The target was a polyketide cyclase from a Chloroflexota bacterium. Its binding site combined a largely hydrophobic patch of loops and helices with neighboring strands that carried positively charged side chains.

Target sequence: MGEHYEFTDVWTIPAGIDFAWRMVDDVASWPNWWPDYRFAEVVSDIKHGPGTRWHVKVKSDLPYTLDFNFTVLAHEPPGYVRTRVEGFFDGEIDWRLERLSSNQTRMTLHEQTETRWALINVTARLGGRWLLIRNHKSAMRRGEMGMKAALARGYMPPDLDGVPVG

Starting antibody Fv: VH: EVQLVESGGGLVQPGGSLRLSCATSGFTFSKYWMSWVRQAPGKGLVWIGEVDQDGTLKNYTPSLKDQFTISRDNAKNTLYLQMNSLRAEDTAVYYCTRGPETFGLFLGQWFEYWGQGTLVTVSS VL: DIQMTQSPSSLSASVGDRVTITCRASQDIDFFLNWYQQKPGKAPKLLIYYASILESGVPSRFSGSGSGTDFTFTISSLQPEDIATYYCQQGWSEPVTFGQGTKLEIK

The predicted pose of the binder on its target:
């Protein structure tokens, strides 16, 4: 039986909202700044907006690589995206971006997911859900730090033509 | 019956190249990570690297990554190891091993099935 | 990289003896420690995964225990067919690493 998880993570990014949005919306570039994302691509014909599909592979602290498919359910640039996630976890993840100033953005990641029974059986027998919670926290910390480091080095995702800068 | 059969070993001169193959059967090859492990005569086991189910992710022992390339052909159920710039210290039995399934019952990396190995001798 | 250190490097024991081999990881690997048996001229064979779980078909005289950094492999009553080299292997992170091996002989 799947175990339910709900996480809320808040990142404060020293960049304007349009730039922060570009970092989030360009999933194919996530491996360039988010080390836990080992592979990411857009697999749908649509490249942005509802119906867009992502295929990603994630490795965090726990010794397994997760394979996920995401489907974009809602897409409201520059402040909101909500996705359905399927794979080792099933559920929904949404991102809300709030402009705090011309050079500061708050990003709230909210996740409601259920684990596959195989992962629960292993974790329940050997250590419980604390491993999954720690793994999530570490992945989110690395994401925030990775985005900040990318901004500090002047990183720009490819093909971001026409997006206003702050 | 799960089978892993390595081939392509033999004598090669220092600086030479060799490609090993591992033919697999008895399981759905595309569901599994695959690995190469080697063992020098009289020595212990050294993991060379791995490739995931569709070949997009590859990991290597850092000291070997410039020298070895792992690939797979899921249409042929075959794992490959390309070895370049070979040295005498690369003399070993090379084993093909089956790693984990993405949606398997178990986390972590272990090697339930091993081939018989193929000997590579690097000598002038 | 996670270093795996086995002790002892070799040992001799009599049929019926209890045999214990230890494995230490250079960092916490939780329960992600596996044990292999390799008989001369053969490929390794998985005996134990997740530190303590016996692979299907492995005799009950074999057991494993431990977590974190210190692990123990035990043969409760040594049999003649247990002559082999035994390896531990961490499954926590790449690069995957093995212990140096413990060669077991019968007196």

Antibody residues carry the prefix H: for the heavy chain or L: for the light chain, numbered sequentially along each, and target residues have no prefix. Every structure and binding effect described here was computed, not measured.

In the starting model, CDR-H2 met the strands, where H:Asp52 and H:Asp54 formed salt bridges with Lys57. CDR-H3 and the light-chain aromatics covered the loop around Pro63 and the helix bearing Val122 and Leu126. Each mutant was made from the best design so far, called the template, and compared with it.

Given H:Leu105→Trp, H:Leu107→Thr and L:Phe32→Tyr, the first mutant was expected to fall far short of the template in binding. In CDR-H3, H:Leu107 had nestled against Tyr64, Leu119 and Val122, while H:Leu105 only grazed the helix. L:Phe32, in CDR-L1, had rested on Pro63. The mutant could not be placed reliably. A small, polar threonine may have suited the greasy patch poorly, but no substitution could be singled out.

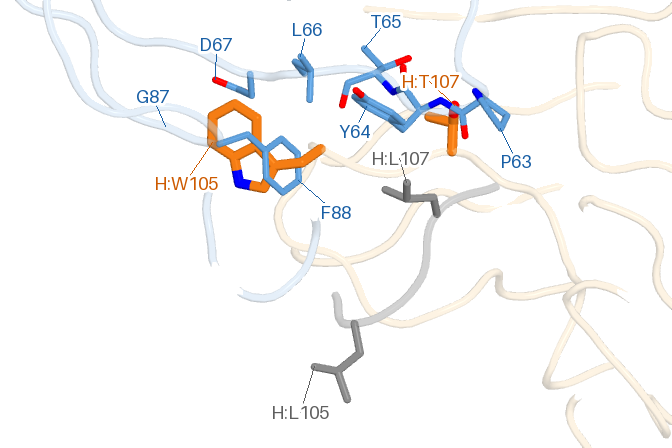
H:Leu107→Thr and H:Leu105→Trp are laid onto the template's pose near Pro63, Tyr64 and Phe88, with old side chains in gray, new ones in orange and target residues in blue. In every panel, a dashed line is a polar contact in that particular model; the description keeps to bonds found in a majority of the models.

L:Phe31→Tyr was predicted to weaken binding. This CDR-L1 phenylalanine had leaned on Leu126, and with tyrosine the binding pose became uncertain. The only addition was a hydroxyl group, which may have been costly to bury against a nonpolar surface.

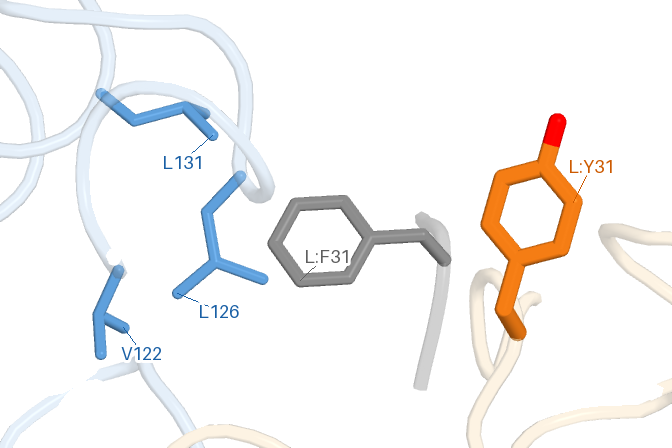
L:Phe31→Tyr is shown beside Val122, Leu126 and Leu131.

The modelled effect on affinity of H:Phe103→Tyr, H:Leu105→Tyr and H:Leu107→Val, all in CDR-H3, was detrimental. H:Phe103 had lain against Gly87 and Phe88, and no trustworthy pose showed where the new side chains went. Valine is hydrophobic but shorter than leucine, so it might have underfilled the space between Tyr64 and the helix, though either tyrosine could also have been responsible.

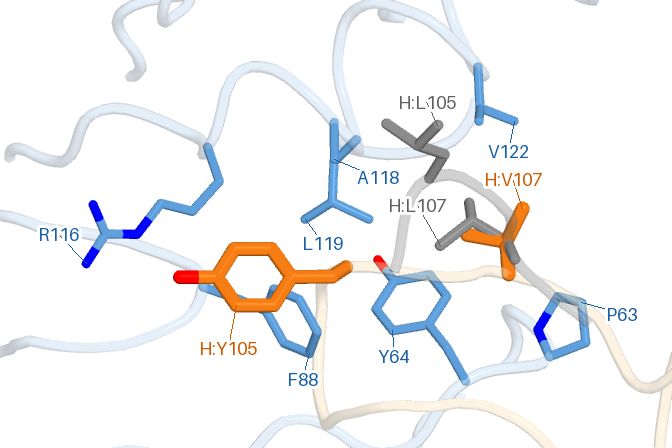
H:Leu105→Tyr and H:Leu107→Val are overlaid on the template's pose near Tyr64, Phe88, Leu119 and Val122.

Benchmarked against the template, the mutant with H:Leu57→Pro, H:Leu105→Tyr and L:Phe31→Trp ranked far lower for predicted binding. H:Leu57, in CDR-H2, had lain along Arg38 and Lys57. Proline could have distorted that loop, and tryptophan could have crowded Leu126, but without a dependable pose both ideas remained conjecture.

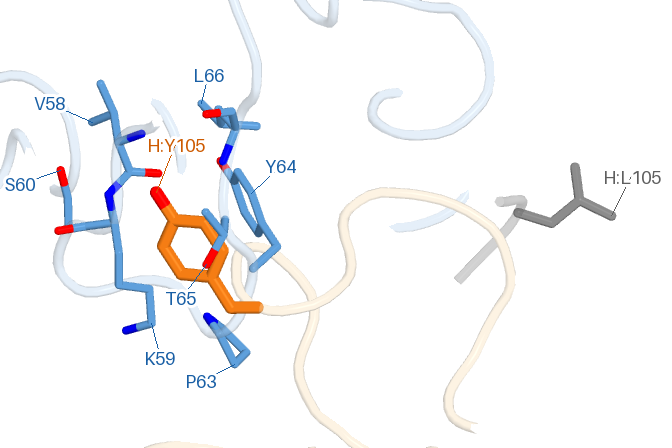
H:Leu105→Tyr is superimposed on the template's pose, with Lys59, Pro63, Tyr64 and Thr65 drawn.

Computed binding after H:Phe103→Asp was stronger, and this mutant became the template. The aspartate gave up the ring's contact with Gly87 and merely brushed Phe88, which H:Thr102 also let go. Elsewhere, H:Gln53 gained a hydrogen bond to Asp67. The local losses did not explain the improvement, but removing a bulky ring from CDR-H3 may have let the antibody settle differently.

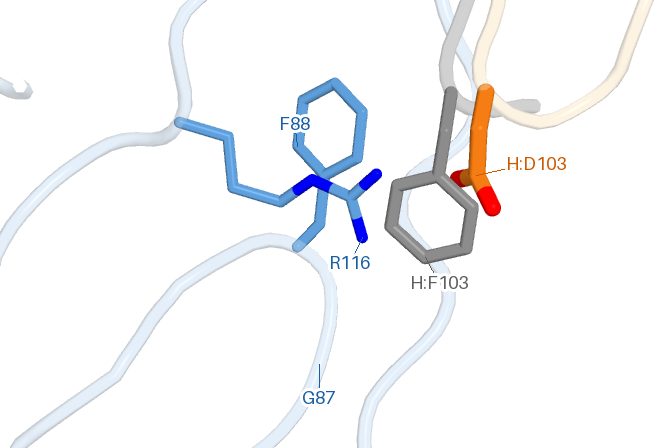
H:Phe103→Asp is shown with Gly87, Phe88 and Arg116.

The antibody with H:Leu105→Glu, H:Gly108→Thr and L:Phe31→Leu was expected to bind far less avidly than the template. H:Leu105 had been touching Trp117, L:Phe31 touched Leu126, and H:Gly108 made a backbone-to-backbone hydrogen bond with Pro63. No convincing pose emerged for the mutant. Plausible costs included a charge beside a hydrophobic surface, a lost aromatic ring, and a branched side chain where glycine had allowed a close approach.

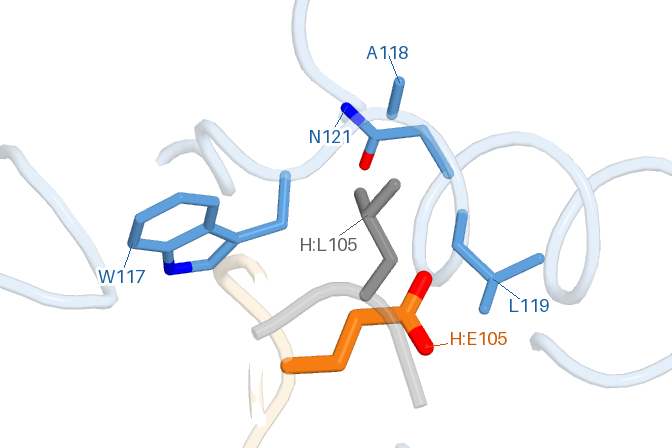
H:Leu105→Glu appears beside Trp117, Ala118, Leu119 and Asn121.

Given H:Asp54→Trp, the next mutant was predicted to fall far below the template in binding. The CDR-H2 aspartate had paired with Lys57, although it also sat near the like-charged Asp67. Tryptophan left the pose unresolved. Any relief from that repulsion was apparently outweighed by the lost salt bridge, the added bulk or both.

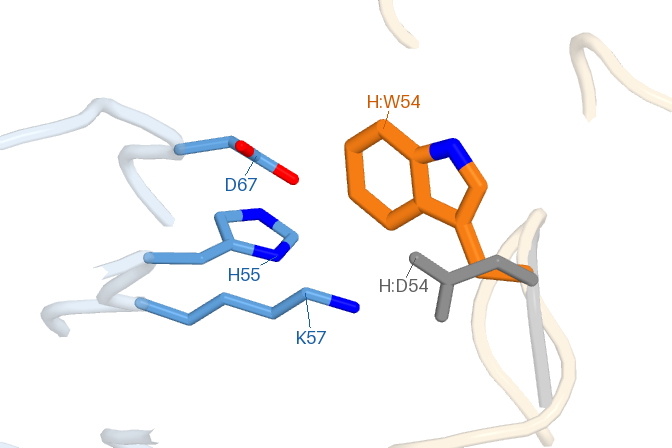
H:Asp54→Trp is laid onto the template's pose near His55, Lys57 and Asp67.

L:Asp30→Leu improved predicted binding and was carried forward. Neither residue at this CDR-L1 position kept a steady contact with the target, but L:Tyr50 in CDR-L2 gained a backbone hydrogen bond to Arg125. The benefit was probably indirect, perhaps from removing a charge next to the aromatic residues that faced the helix.

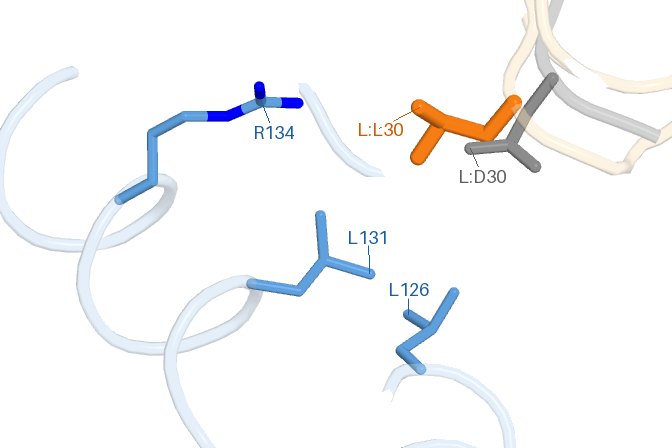
L:Asp30→Leu is shown with Leu126, Leu131 and Arg134.

For H:Phe106→Arg, essentially no effect on affinity was expected, and the template stayed as it was. Neither side chain at this CDR-H3 position engaged the target consistently, which may be why such a drastic change in chemistry was tolerated.

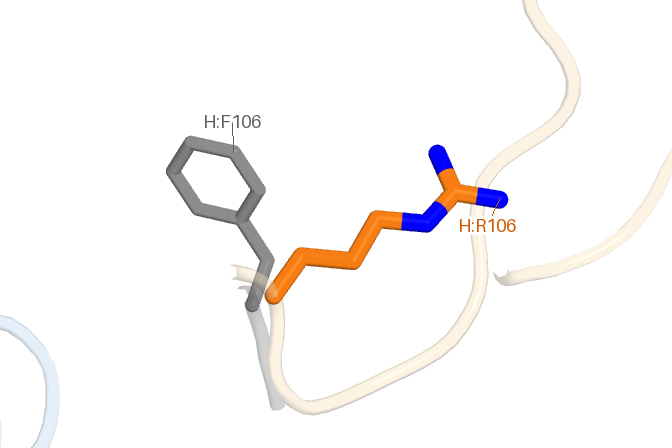
H:Phe106→Arg is shown with no target residue close enough to draw.

Set against the template, the H:Asp52→His mutant ranked far lower for modelled binding. The histidine still touched Lys57 and made a hydrogen bond to Asp67, but the aspartate's salt bridge was gone. So were the hydrogen bonds from H:Gln53 to Asp67 and from L:Tyr50 to Arg125. Together with the result at H:Asp54, this suggested that Lys57 needed negative charge from CDR-H2, and that contact alone was a poor replacement.

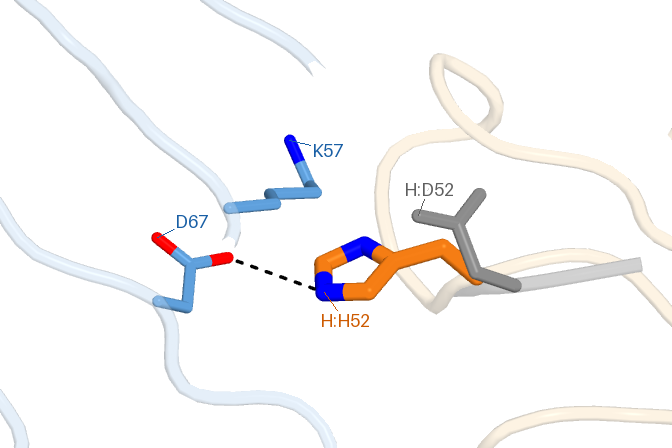
H:Asp52→His appears next to Lys57 and Asp67.

Predicted binding after H:Thr102→Ser was about the same, and the substitution was not kept. This CDR-H3 threonine had already lost its hold on Phe88, and serine found no lasting partner either. Trimming a methyl group there seemed to matter little.

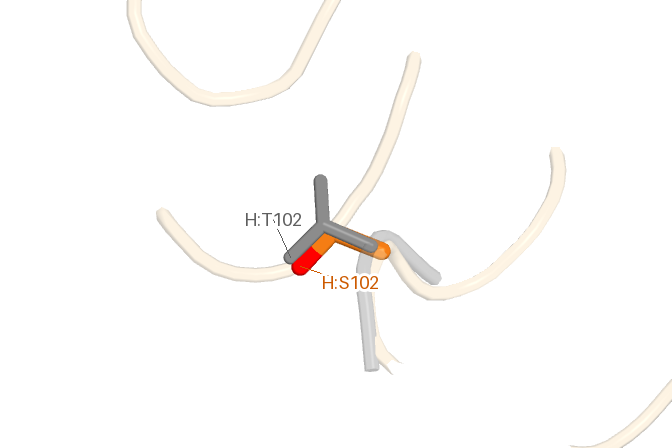
H:Thr102→Ser is shown without any target residue in drawing range.

The antibody with H:Leu105→Tyr was expected to bind about as avidly as the template, which was retained. Tyrosine sat against Trp117 and Ala118 just as leucine had, so the larger ring reached no new partner. This substitution had appeared in two earlier combinations that lost ground. Its neutrality here pointed toward the accompanying substitutions as the cause, although the template had since changed.

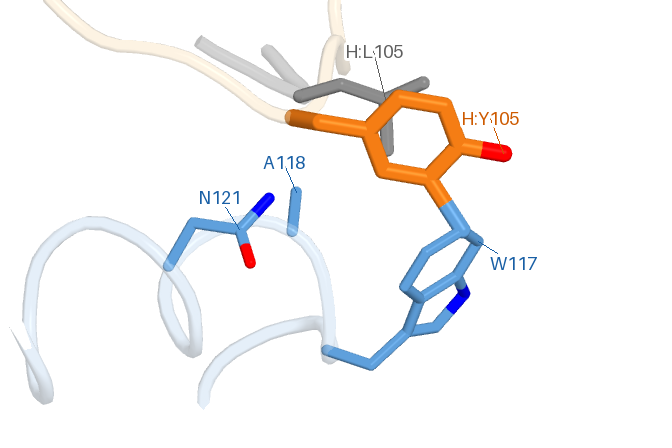
H:Leu105→Tyr is shown against Trp117, Ala118 and Asn121.

Given H:Gly99→Ser, H:Phe106→Arg and L:Trp92→Phe, the mutant was expected to surpass the template in binding, and all three were carried forward. In CDR-H3, H:Ser99 stayed clear of the target, as glycine had, while H:Arg106 skimmed Pro63 and Tyr64. In CDR-L3, the smaller ring of L:Phe92 kept Pro63 but released Leu62.

The unchanged H:Leu105 now tucked against Tyr64, Phe88 and Leu119, while the hydrogen bonds from H:Gln53 and L:Tyr50 disappeared. Better hydrophobic burial may have more than paid for those bonds. H:Phe106→Arg had been neutral alone, so the gain presumably required at least one of the other substitutions.

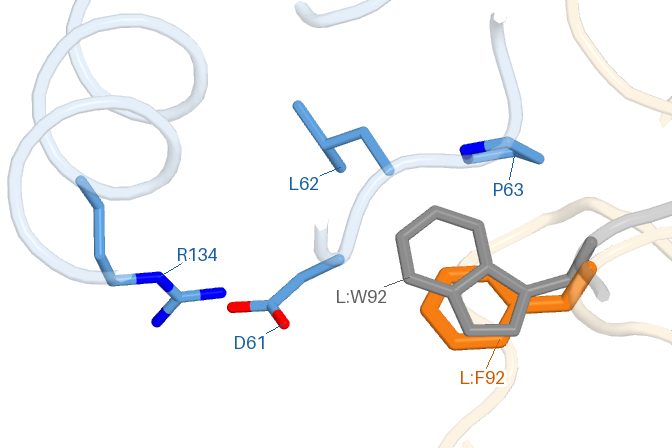
L:Trp92→Phe is shown with Asp61, Leu62, Pro63 and Arg134.

H:Ser99→Asp had no appreciable effect on computed binding, so serine stayed. Neither residue made a stable contact from this spot at the base of CDR-H3, and the new charge apparently had no target partner to attract or repel.

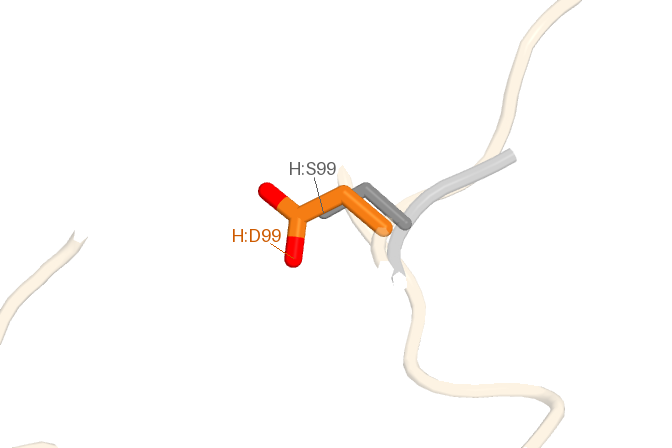
H:Ser99→Asp appears with no target residue near enough to include.

The predicted effect on affinity of H:Thr56→Trp was detrimental. In CDR-H2, threonine had both touched Phe39 and hydrogen-bonded to Lys57. Tryptophan stayed in contact with both residues but lost the hydrogen bond. A small hydroxyl-bearing side chain seemed to suit the lysine better than a broad aromatic surface did.

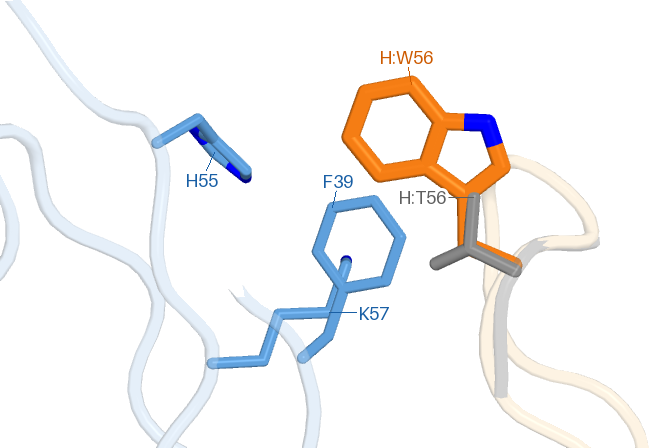
H:Thr56→Trp is shown beside Phe39, His55 and Lys57.

Compared with the template, the H:Gln109→Asn mutant ranked higher for predicted binding and was adopted. Neither amide held a direct contact, but the surrounding interface shifted. H:Asp103 now met Ala118 and hydrogen-bonded to Asn121, and L:Phe32 reached Leu126, while H:Leu105 parted from Leu119. Shortening this CDR-H3 side chain by one methylene may have helped the loop sit more favorably against the helix.

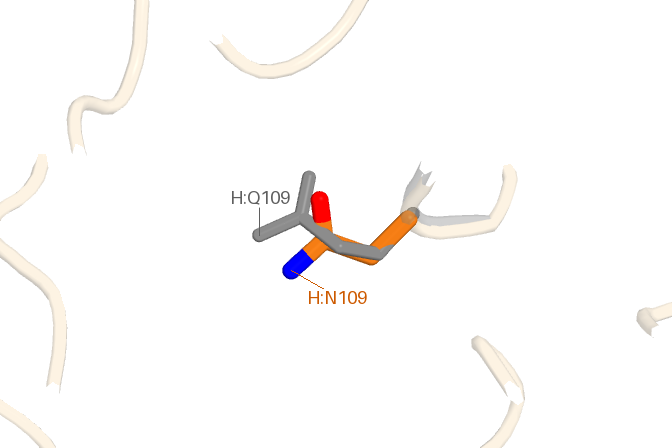
H:Gln109→Asn is shown with no target residue close enough to appear.

That mutant was the best design overall, and its predicted binding was far better than that of the starting antibody. It carried H:Gly99→Ser, H:Phe103→Asp, H:Phe106→Arg, H:Gln109→Asn, L:Asp30→Leu and L:Trp92→Phe, and its interface was modelled with confidence.

Final antibody Fv: VH: EVQLVESGGGLVQPGGSLRLSCATSGFTFSKYWMSWVRQAPGKGLVWIGEVDQDGTLKNYTPSLKDQFTISRDNAKNTLYLQMNSLRAEDTAVYYCTRSPETDGLRLGNWFEYWGQGTLVTVSS VL: DIQMTQSPSSLSASVGDRVTITCRASQDILFFLNWYQQKPGKAPKLLIYYASILESGVPSRFSGSGSGTDFTFTISSLQPEDIATYYCQQGFSEPVTFGQGTKLEIK

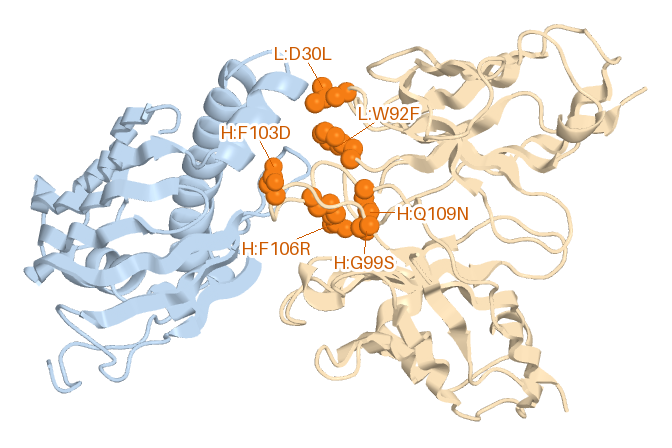
The whole final complex is shown with the target in pale blue, the antibody in pale orange and the side chains that differ from the start as orange spheres.

Against this target, the predictions favored acidic and small polar side chains facing the basic strands. H:Asp52 and H:Asp54 formed salt bridges with Lys57, H:Thr56 added a hydrogen bond, and L:Glu94 paired with Arg38. H:Leu57 lay along both basic residues, and H:Trp33 covered Thr65.

Over the loops and helix, they favored mostly nonpolar side chains: H:Leu105 on Tyr64 and Phe88, H:Leu107 among Tyr64, Val122 and Arg125, and the rings of L:Phe31, L:Phe32, L:Tyr50 and L:Phe92 spread across Pro63, Arg125 and Leu126. H:Gly108 supplied a backbone hydrogen bond to Pro63. Aspartate was preferred to phenylalanine at H:103, where it eventually reached Asn121.

The predictions argued against replacing the polar partners of Lys57 with rings and against adding a hydroxyl to L:Phe31. Shrinking H:Leu107, enlarging H:Gly108 and putting proline at H:57 also looked risky, though these were tested only in combinations. They favored keeping those anchors and varying nearby positions such as L:30 and H:109, where leucine and asparagine improved modelled binding without any steady contact of their own.